The binder covers a mostly helical stretch near the C-terminal end of the target sequence, where aromatic and aliphatic side chains lie among charged ones. The target is a peptidase S24/S26A/S26B/S26C domain-containing protein from Paenibacillus, and the binder is a 74-residue minibinder. Nothing here is measured in the lab: structures and binding effects are all computational predictions.

Target sequence: MKKTRVKLNSEGLFAMLVPMLEDNLDVLIPVSGNSMYPLWKHNRDSVVVTSCNPYALKKGDIPLYRRASGQVVMHRIIRVNQDGYDMCGDIETQIEYNLPKDNIIAVVKCFTRKGQDYSCTHFGYKMYSFLWIRLRPLRRFFLKGYREWMKRMPAE

Starting binder: MTKEELRKLAEEFYKPFKAIGLKVMDKYWEEEMEEYGITGEQREKFMKKAEKQKEKFAKLLDKAFEEFLKEFVN

The two are predicted to dock like this:
Amino acid sequence: MKKTRVKLNSEGLFAMLVPMLEDNLDVLIPVSGNSMYPLWKHNRDSVVVTSCNPYALKKGDIPLYRRASGQVVMHRIIRVNQDGYDMCGDIETQIEYNLPKDNIIAVVKCFTRKGQDYSCTHFGYKMYSFLWIRLRPLRRFFLKGYREWMKRMPAE
Amino acid sequence: MTKEELRKLAEEFYKPFKAIGLKVMDKYWEEEMEEYGITGEQREKFMKKAEKQKEKFAKLLDKAFEEFLKEFVN
Repeated sequence: MKKTRVKLNSEGLFAMLVPMLEDNLDVLIPVSGNSMYPLWKHNRDSVVVTSCNPYALKKGDIPLYRRASGQVVMHRIIRVNQDGYDMCGDIETQIEYNLPKDNIIAVVKCFTRKGQDYSCTHFGYKMYSFLWIRLRPLRRFFLKGYREWMKRMPAE
Repeated sequence: MTKEELRKLAEEFYKPFKAIGLKVMDKYWEEEMEEYGITGEQREKFMKKAEKQKEKFAKLLDKAFEEFLKEFVN
């Protein structure tokens, strides 16, 4: 059976999530896209997001947030500034600077990766998160292999 | 789990992680030399510079791991 991901634009995703989070419900979201590779892969993995204090997030957290463009994004905080967060997807090397803290919608609490459940407090995950942020200058080496692999694989 | 046991577990994860990272760097530079046709004496000079950069990144990784241990183990 084909795994069919409902493709929600940012408005559809936002409209679905906000009422649930306001009711203090955690929300399961299938991973779409590969911007958080190698941690998560499109059509393989899923995450659970929960409400949070937008001003209390830390380096390494993965919030769900909305850009000024309206796009809804899920990337890692790599730096906490006085008035915002610097964001970077795990596959990316380019930094999105100083995202306003008020743009945070939710934060990842736990996830399923390759069929296994992980809390964001899991020791191995914390080690990955800590090291991966600091490996940003080295990511091009890993990503070259990933890009060559993707040329041989069907989309989705 | 004691601090010593947790440190040992972290080191067992870190060692292969570091080794893979360094091996990926070796493969990257091998592919660059093949792409640009770098051979002979030029290859030797290129590899010498690549080894220095690899040593620099290995120290960066070790420093990051020691910081991790201080924050989450010690």

Each round makes one substitution in the parent sequence, meaning the best-ranked binder so far. The first parent is the starting binder, which cannot be placed reliably on the target.

## Round 1: E32→D

E32→D is predicted to be neutral for binding. This helix 1 substitution shortens an acidic side chain and keeps its charge. Neither version has a dependable placement, so there are no contacts to compare, and E32 stays.

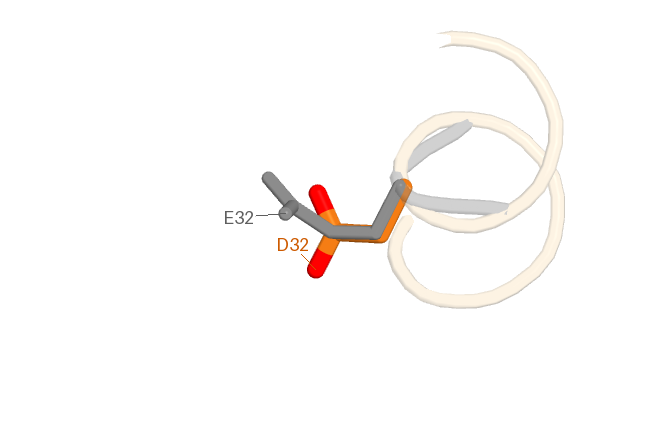
E32→D, with the old binder overlaid on the new pose, the old side chain gray and the new one orange; target residues, blue in close-ups, are too distant to appear here. The close-ups each come from a single predicted structure, whose polar contacts are dashed; only those that persist from model to model count as bonds in the text.

## Round 2: A10→L

Predicted affinity for the A10→L variant goes down. Leucine adds hydrophobic bulk to helix 1, but both placements are uncertain, so contacts cannot explain the drop. The parent sequence keeps A10.

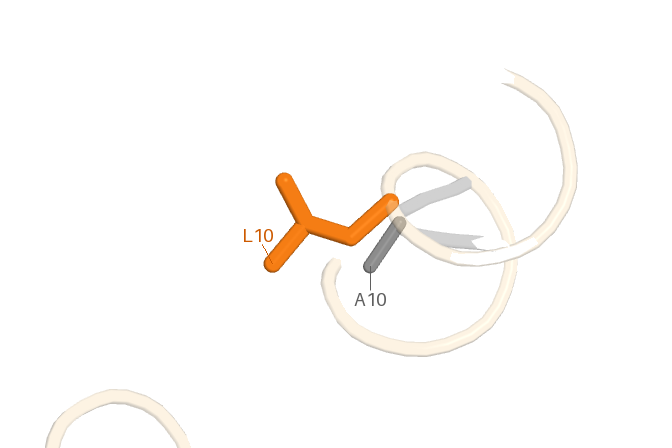
A10→L, with the old binder overlaid on the new pose and no target residue near enough to draw.

## Round 3: F13→L

With F13→L, modelled affinity for the target increases. The binder now takes up a defined position, with L13 on helix 1 against target M127. A branched aliphatic side chain plausibly fits well beside methionine, though there is no reliable phenylalanine contact for comparison. L13 is carried forward.

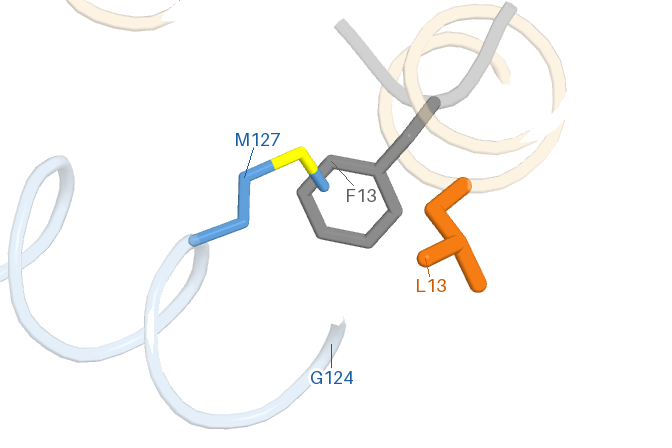
F13→L beside target G124 and M127.

## Round 4: W29→Y

Predicted binding after W29→Y: unchanged, tentatively. Either ring at this helix 1 position rests against target F141, suggesting that the smaller aromatic serves about as well. W29 stays.

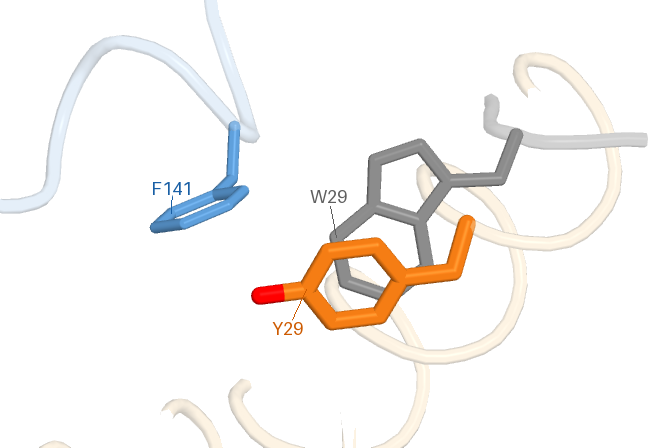
W29→Y beside target F141.

## Round 5: A64→L

For the A64→L variant, we'd expect binding to be far weaker than the parent sequence's. A64, on helix 2, sits against target R134, and with leucine the binder no longer has a clear placement. There is probably room for a methyl group and little more. A64 is retained.

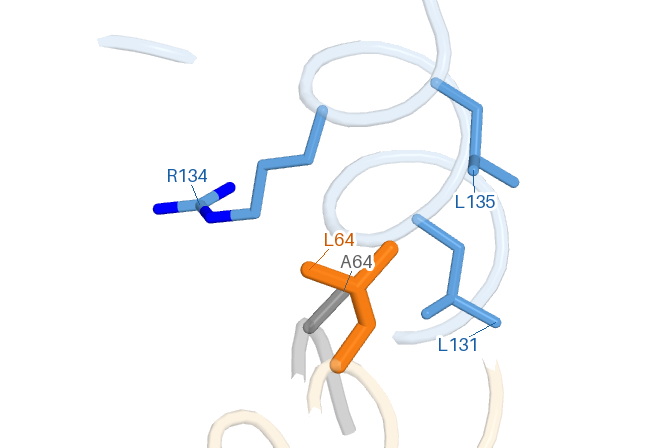
A64→L with target L131, R134 and L135.

## Round 6: K27→E

K27→E is predicted to be unfavorable for binding. K27, on helix 1, lies near another positive charge, target R152, whereas glutamate forms a salt bridge with target K144. That exchange looks helpful, so the contacts do not account for the result. K27 stays.

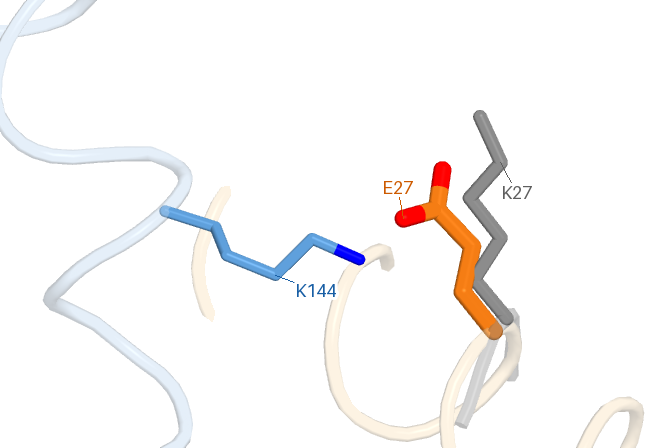
K27→E with target K144, the old binder overlaid on the new pose.

## Round 7: F57→D

Predicted affinity for the F57→D variant goes up. On helix 2, phenylalanine contacts target L138 and F142, while aspartate keeps only L138. Binder F17 shifts from target L131 to F142, which binder L61 also reaches, and the salt bridge to target K144 passes from binder E32 to E31.

Aspartate is an unlikely partner for leucine, so the benefit may come from removing the ring and letting other side chains settle around target F142. D57 joins the parent sequence.

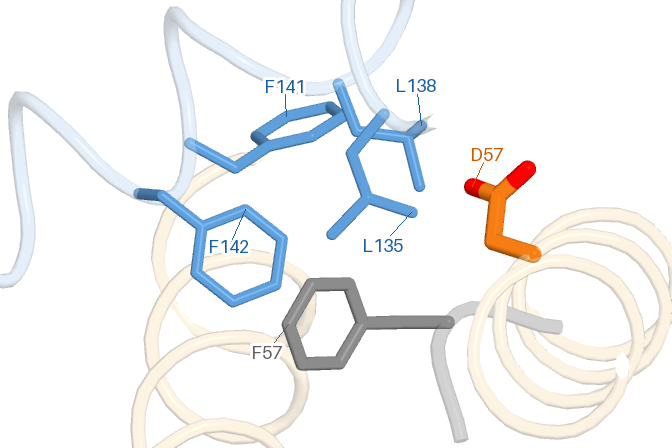
F57→D with target L135, L138, F141 and F142.

## Round 8: K23→L

With K23→L, affinity is expected to stay put. Neither side chain makes a consistent target contact from this helix 1 position, which may be why trading a charge for a hydrophobic group matters little. K23 remains.

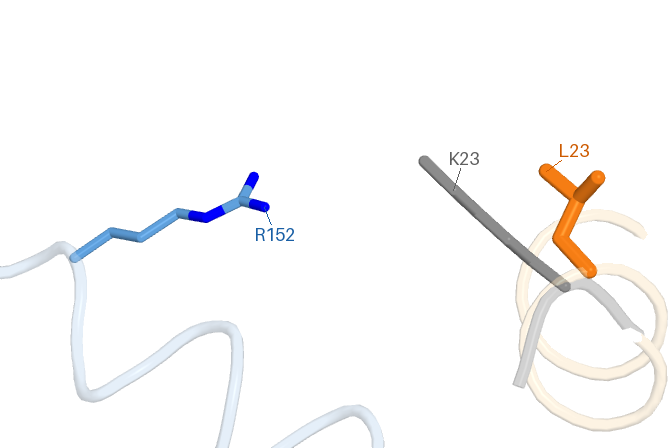
K23→L with target R152.

## Round 9: E67→D

Modelled binding after E67→D: tentatively unchanged. E67, on helix 2, lies against target F130 and forms a salt bridge with target R134. The shorter aspartate keeps only F130, while binder L60 and A64 lose touch with target L135 and R134, respectively. The salt bridge therefore seems dispensable, but the substitution is not adopted.

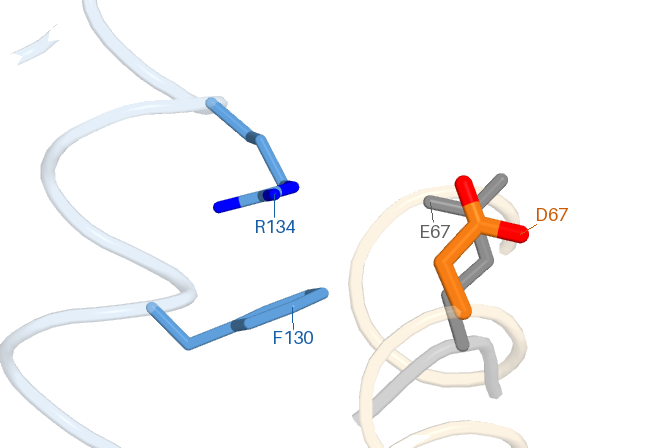
E67→D with target F130 and R134.

## Round 10: E67→W

We'd expect the E67→W variant to bind much more weakly than the parent sequence. Glutamate's contacts with target F130 and R134 give way to an uncertain placement of the whole binder. Since aspartate gives up the salt bridge at no evident cost, tryptophan's bulk or lack of negative charge is the likelier cause. E67 stays.

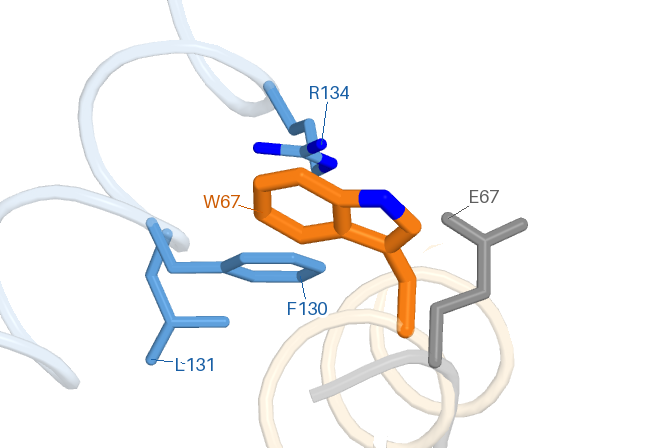
E67→W overlaid on the earlier design's pose, with target F130, L131 and R134.

## Round 11: A64→N

A64→N is computed to be strongly unfavorable for binding. As with leucine, replacing the alanine that meets target R134 leaves the binder's position unresolved. A polar and a nonpolar replacement fare alike, which points to size as the problem. The parent sequence keeps A64.

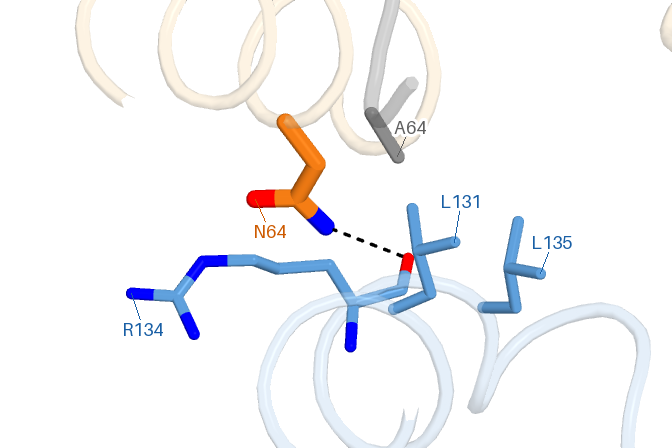
A64→N with target L131, R134 and L135.

## Round 12: F68→L

Predicted affinity for the F68→L variant goes down sharply. From helix 2, the phenylalanine ring spans target F123, M127 and F130, while the leucine variant finds no reliable placement. Leucine is also hydrophobic, but probably lacks the reach and flat face needed to engage this aromatic and methionine patch. F68 is retained.

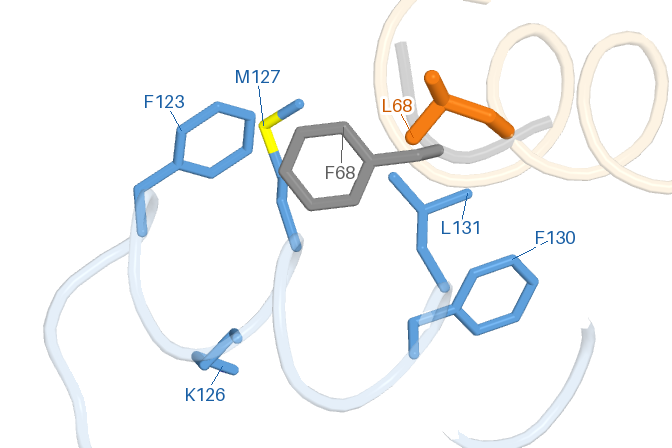
F68→L with target F123, K126, M127, F130 and L131.

## Round 13: E71→W

With E71→W, affinity is expected to decrease greatly. E71, near the end of helix 2, only grazes target F130, yet the tryptophan variant cannot be placed with any certainty. So light a contact explains little, although a large ring might crowd the neighboring interface. E71 stays.

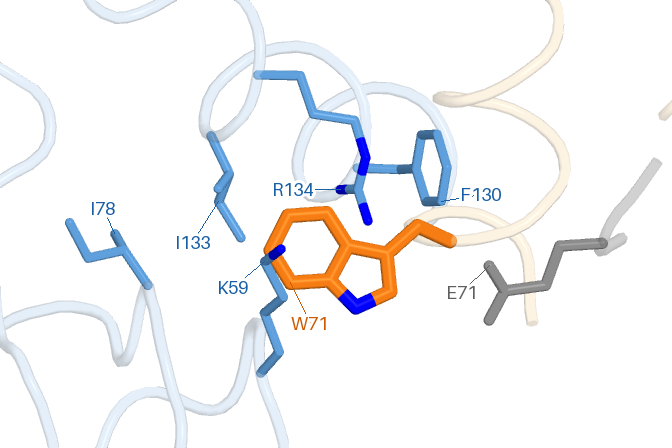
E71→W overlaid on the earlier design's pose, with target K59, I78, F130, I133 and R134.

## Round 14: L6→Y

Computed binding after L6→Y: about the same. Early in helix 1, leucine and tyrosine each lean on target F123, which appears to accept an aliphatic or an aromatic partner here. L6 remains.

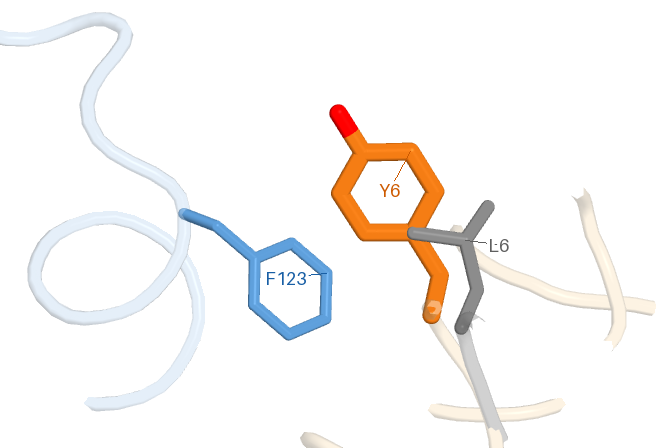
L6→Y with target F123, the old binder overlaid on the new pose.

## Round 15: F17→I

For F17→I, we'd expect weaker binding than the parent sequence's. F17, on helix 1, nestles against target L135 and F142, whereas isoleucine merely brushes target M127. Binder L13 gains target F123, binder Y28 gains target R140, and binder V24 moves from target G145 to F142. Meanwhile binder M25 loses target L138, and binder E31 loses its salt bridge to target K144.

The shorter, β-branched side chain apparently cannot fill the ring's place, and the rearrangement does not make up for it. F17 stays.

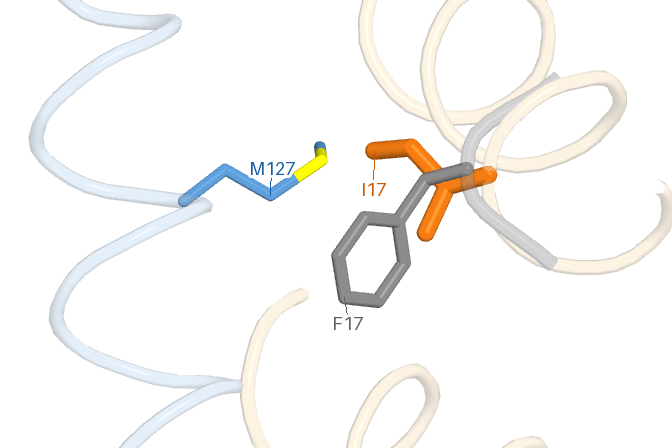
F17→I with target M127, the old binder overlaid on the new pose.

## Round 16: V24→G

V24→G is predicted to be strongly favorable for binding. Valine on helix 1 presses against target F141, K144 and G145, which glycine only skims. Binder F17 now also reaches target L131 and W132, and binder I20 meets target Y146. In exchange, binder M25 and L61 lose target L138, and binder L60 loses target L135.

Glycine usually costs helix stability, but opposite target G145 it may let the helices draw closer and seat the larger side chains better. G24 is carried forward.

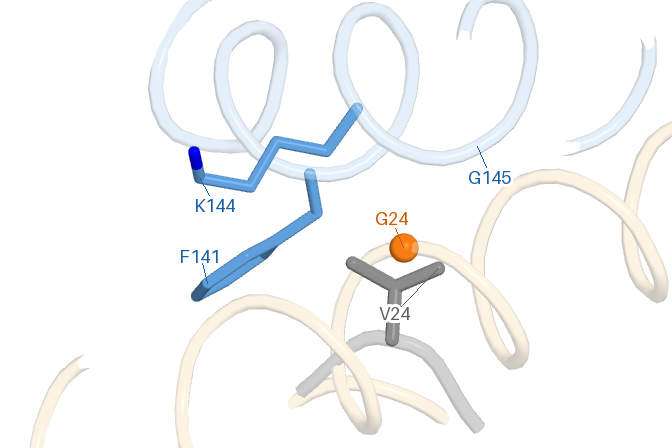
V24→G with target F141, K144 and G145.

## Round 17: L13→Y

Predicted affinity for the L13→Y variant stays about the same. Tyrosine keeps leucine's contact with target M127 and adds target H122, F123 and G124, while binder Y14 gains target M127 and L131. The wider footprint brings no clear advantage, so L13 stays. A ring is tolerated in this parent, so ring size alone is unlikely to explain the earlier F13→L result.

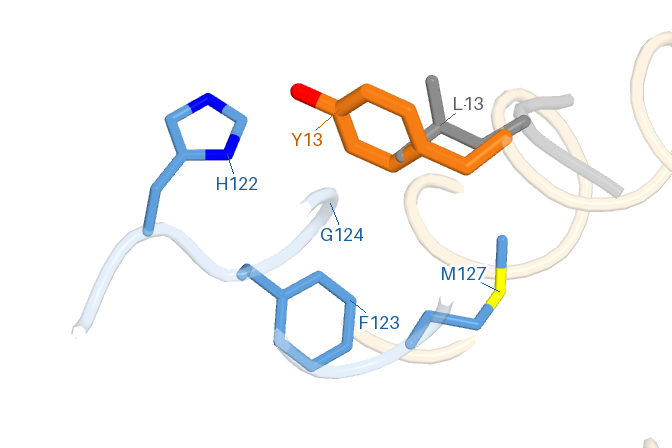
L13→Y with target H122, F123, G124 and M127.

## Round 18: A10→G

With A10→G, modelled affinity holds steady. Alanine rests on target F123; glycine makes only glancing contact with target F123 and M127, and binder F68 picks up target K126. The methyl group seems optional, while leucine's poorer showing in the starting binder may reflect limited space. A10 remains.

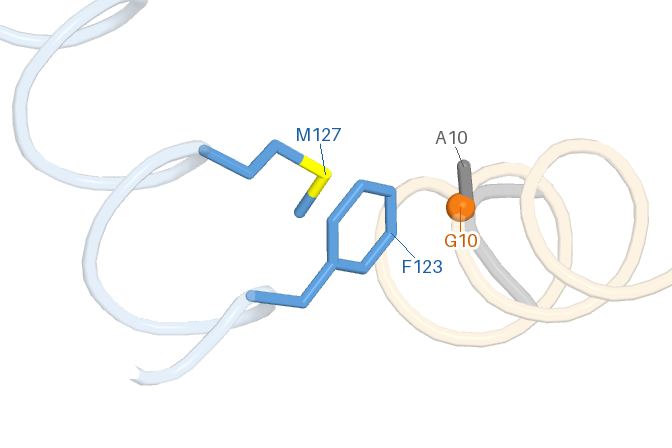
A10→G with target F123 and M127.

## Round 19: M25→R

Predicted binding after M25→R: unchanged, tentatively. Both side chains reach target F141 from helix 1, with arginine's long stem perhaps standing in for methionine. Binder W29 gains target F141, and binder K23 loses a contact it makes in this parent with target E148. M25 stays.

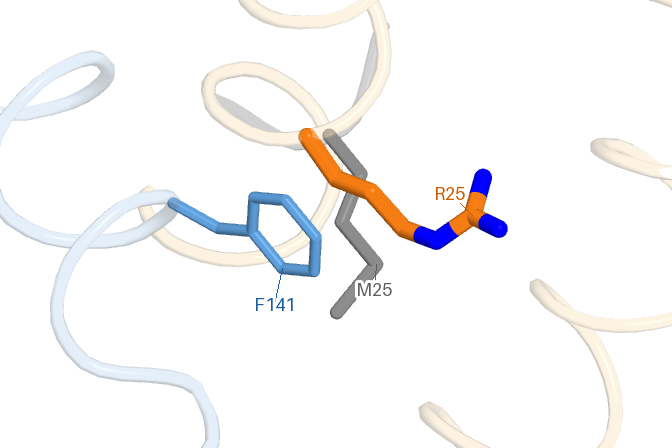
M25→R beside target F141.

## The resulting design

The best design overall carries F13→L, F57→D and V24→G. It ranks far above the starting binder in predicted binding, and its interface is modelled with confidence.

Final binder: MTKEELRKLAEELYKPFKAIGLKGMDKYWEEEMEEYGITGEQREKFMKKAEKQKEKDAKLLDKAFEEFLKEFVN

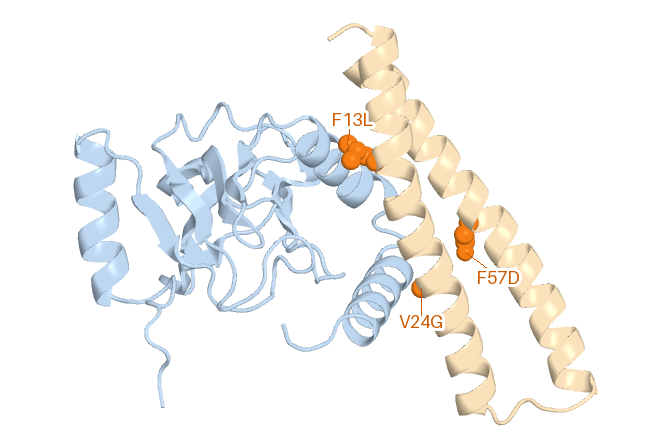
The whole final complex, with the target pale blue, the binder pale orange and the side chains that differ from the start as orange spheres.

## What this target wants from a binder

The predictions favor two helices that combine aromatic anchors with very small residues where the chains seem to approach closely. Binder F17 lies against target L131, W132, L135 and F142, and binder F68 against target F123, M127 and F130; the aliphatic replacement tried at each lowers predicted binding. Glycine is strongly preferred to valine at binder position 24, opposite target G145, and alanine to leucine or asparagine at position 64, against target R134 and L135.

Near target F123 and M127, leucine and tyrosine do about equally well at binder positions 6 and 13, as do alanine and glycine at 10. At binder position 57, beside target L138, aspartate is favored over phenylalanine.

Binder K27, E31 and E67 form salt bridges with target E148, K144 and R134, respectively, but an added charge pair or contact does not by itself improve predicted binding. Besides keeping both phenylalanine anchors, the predictions favor avoiding extra bulk at binder positions 10, 24 and 64, glutamate at 27, and tryptophan at 67 or 71.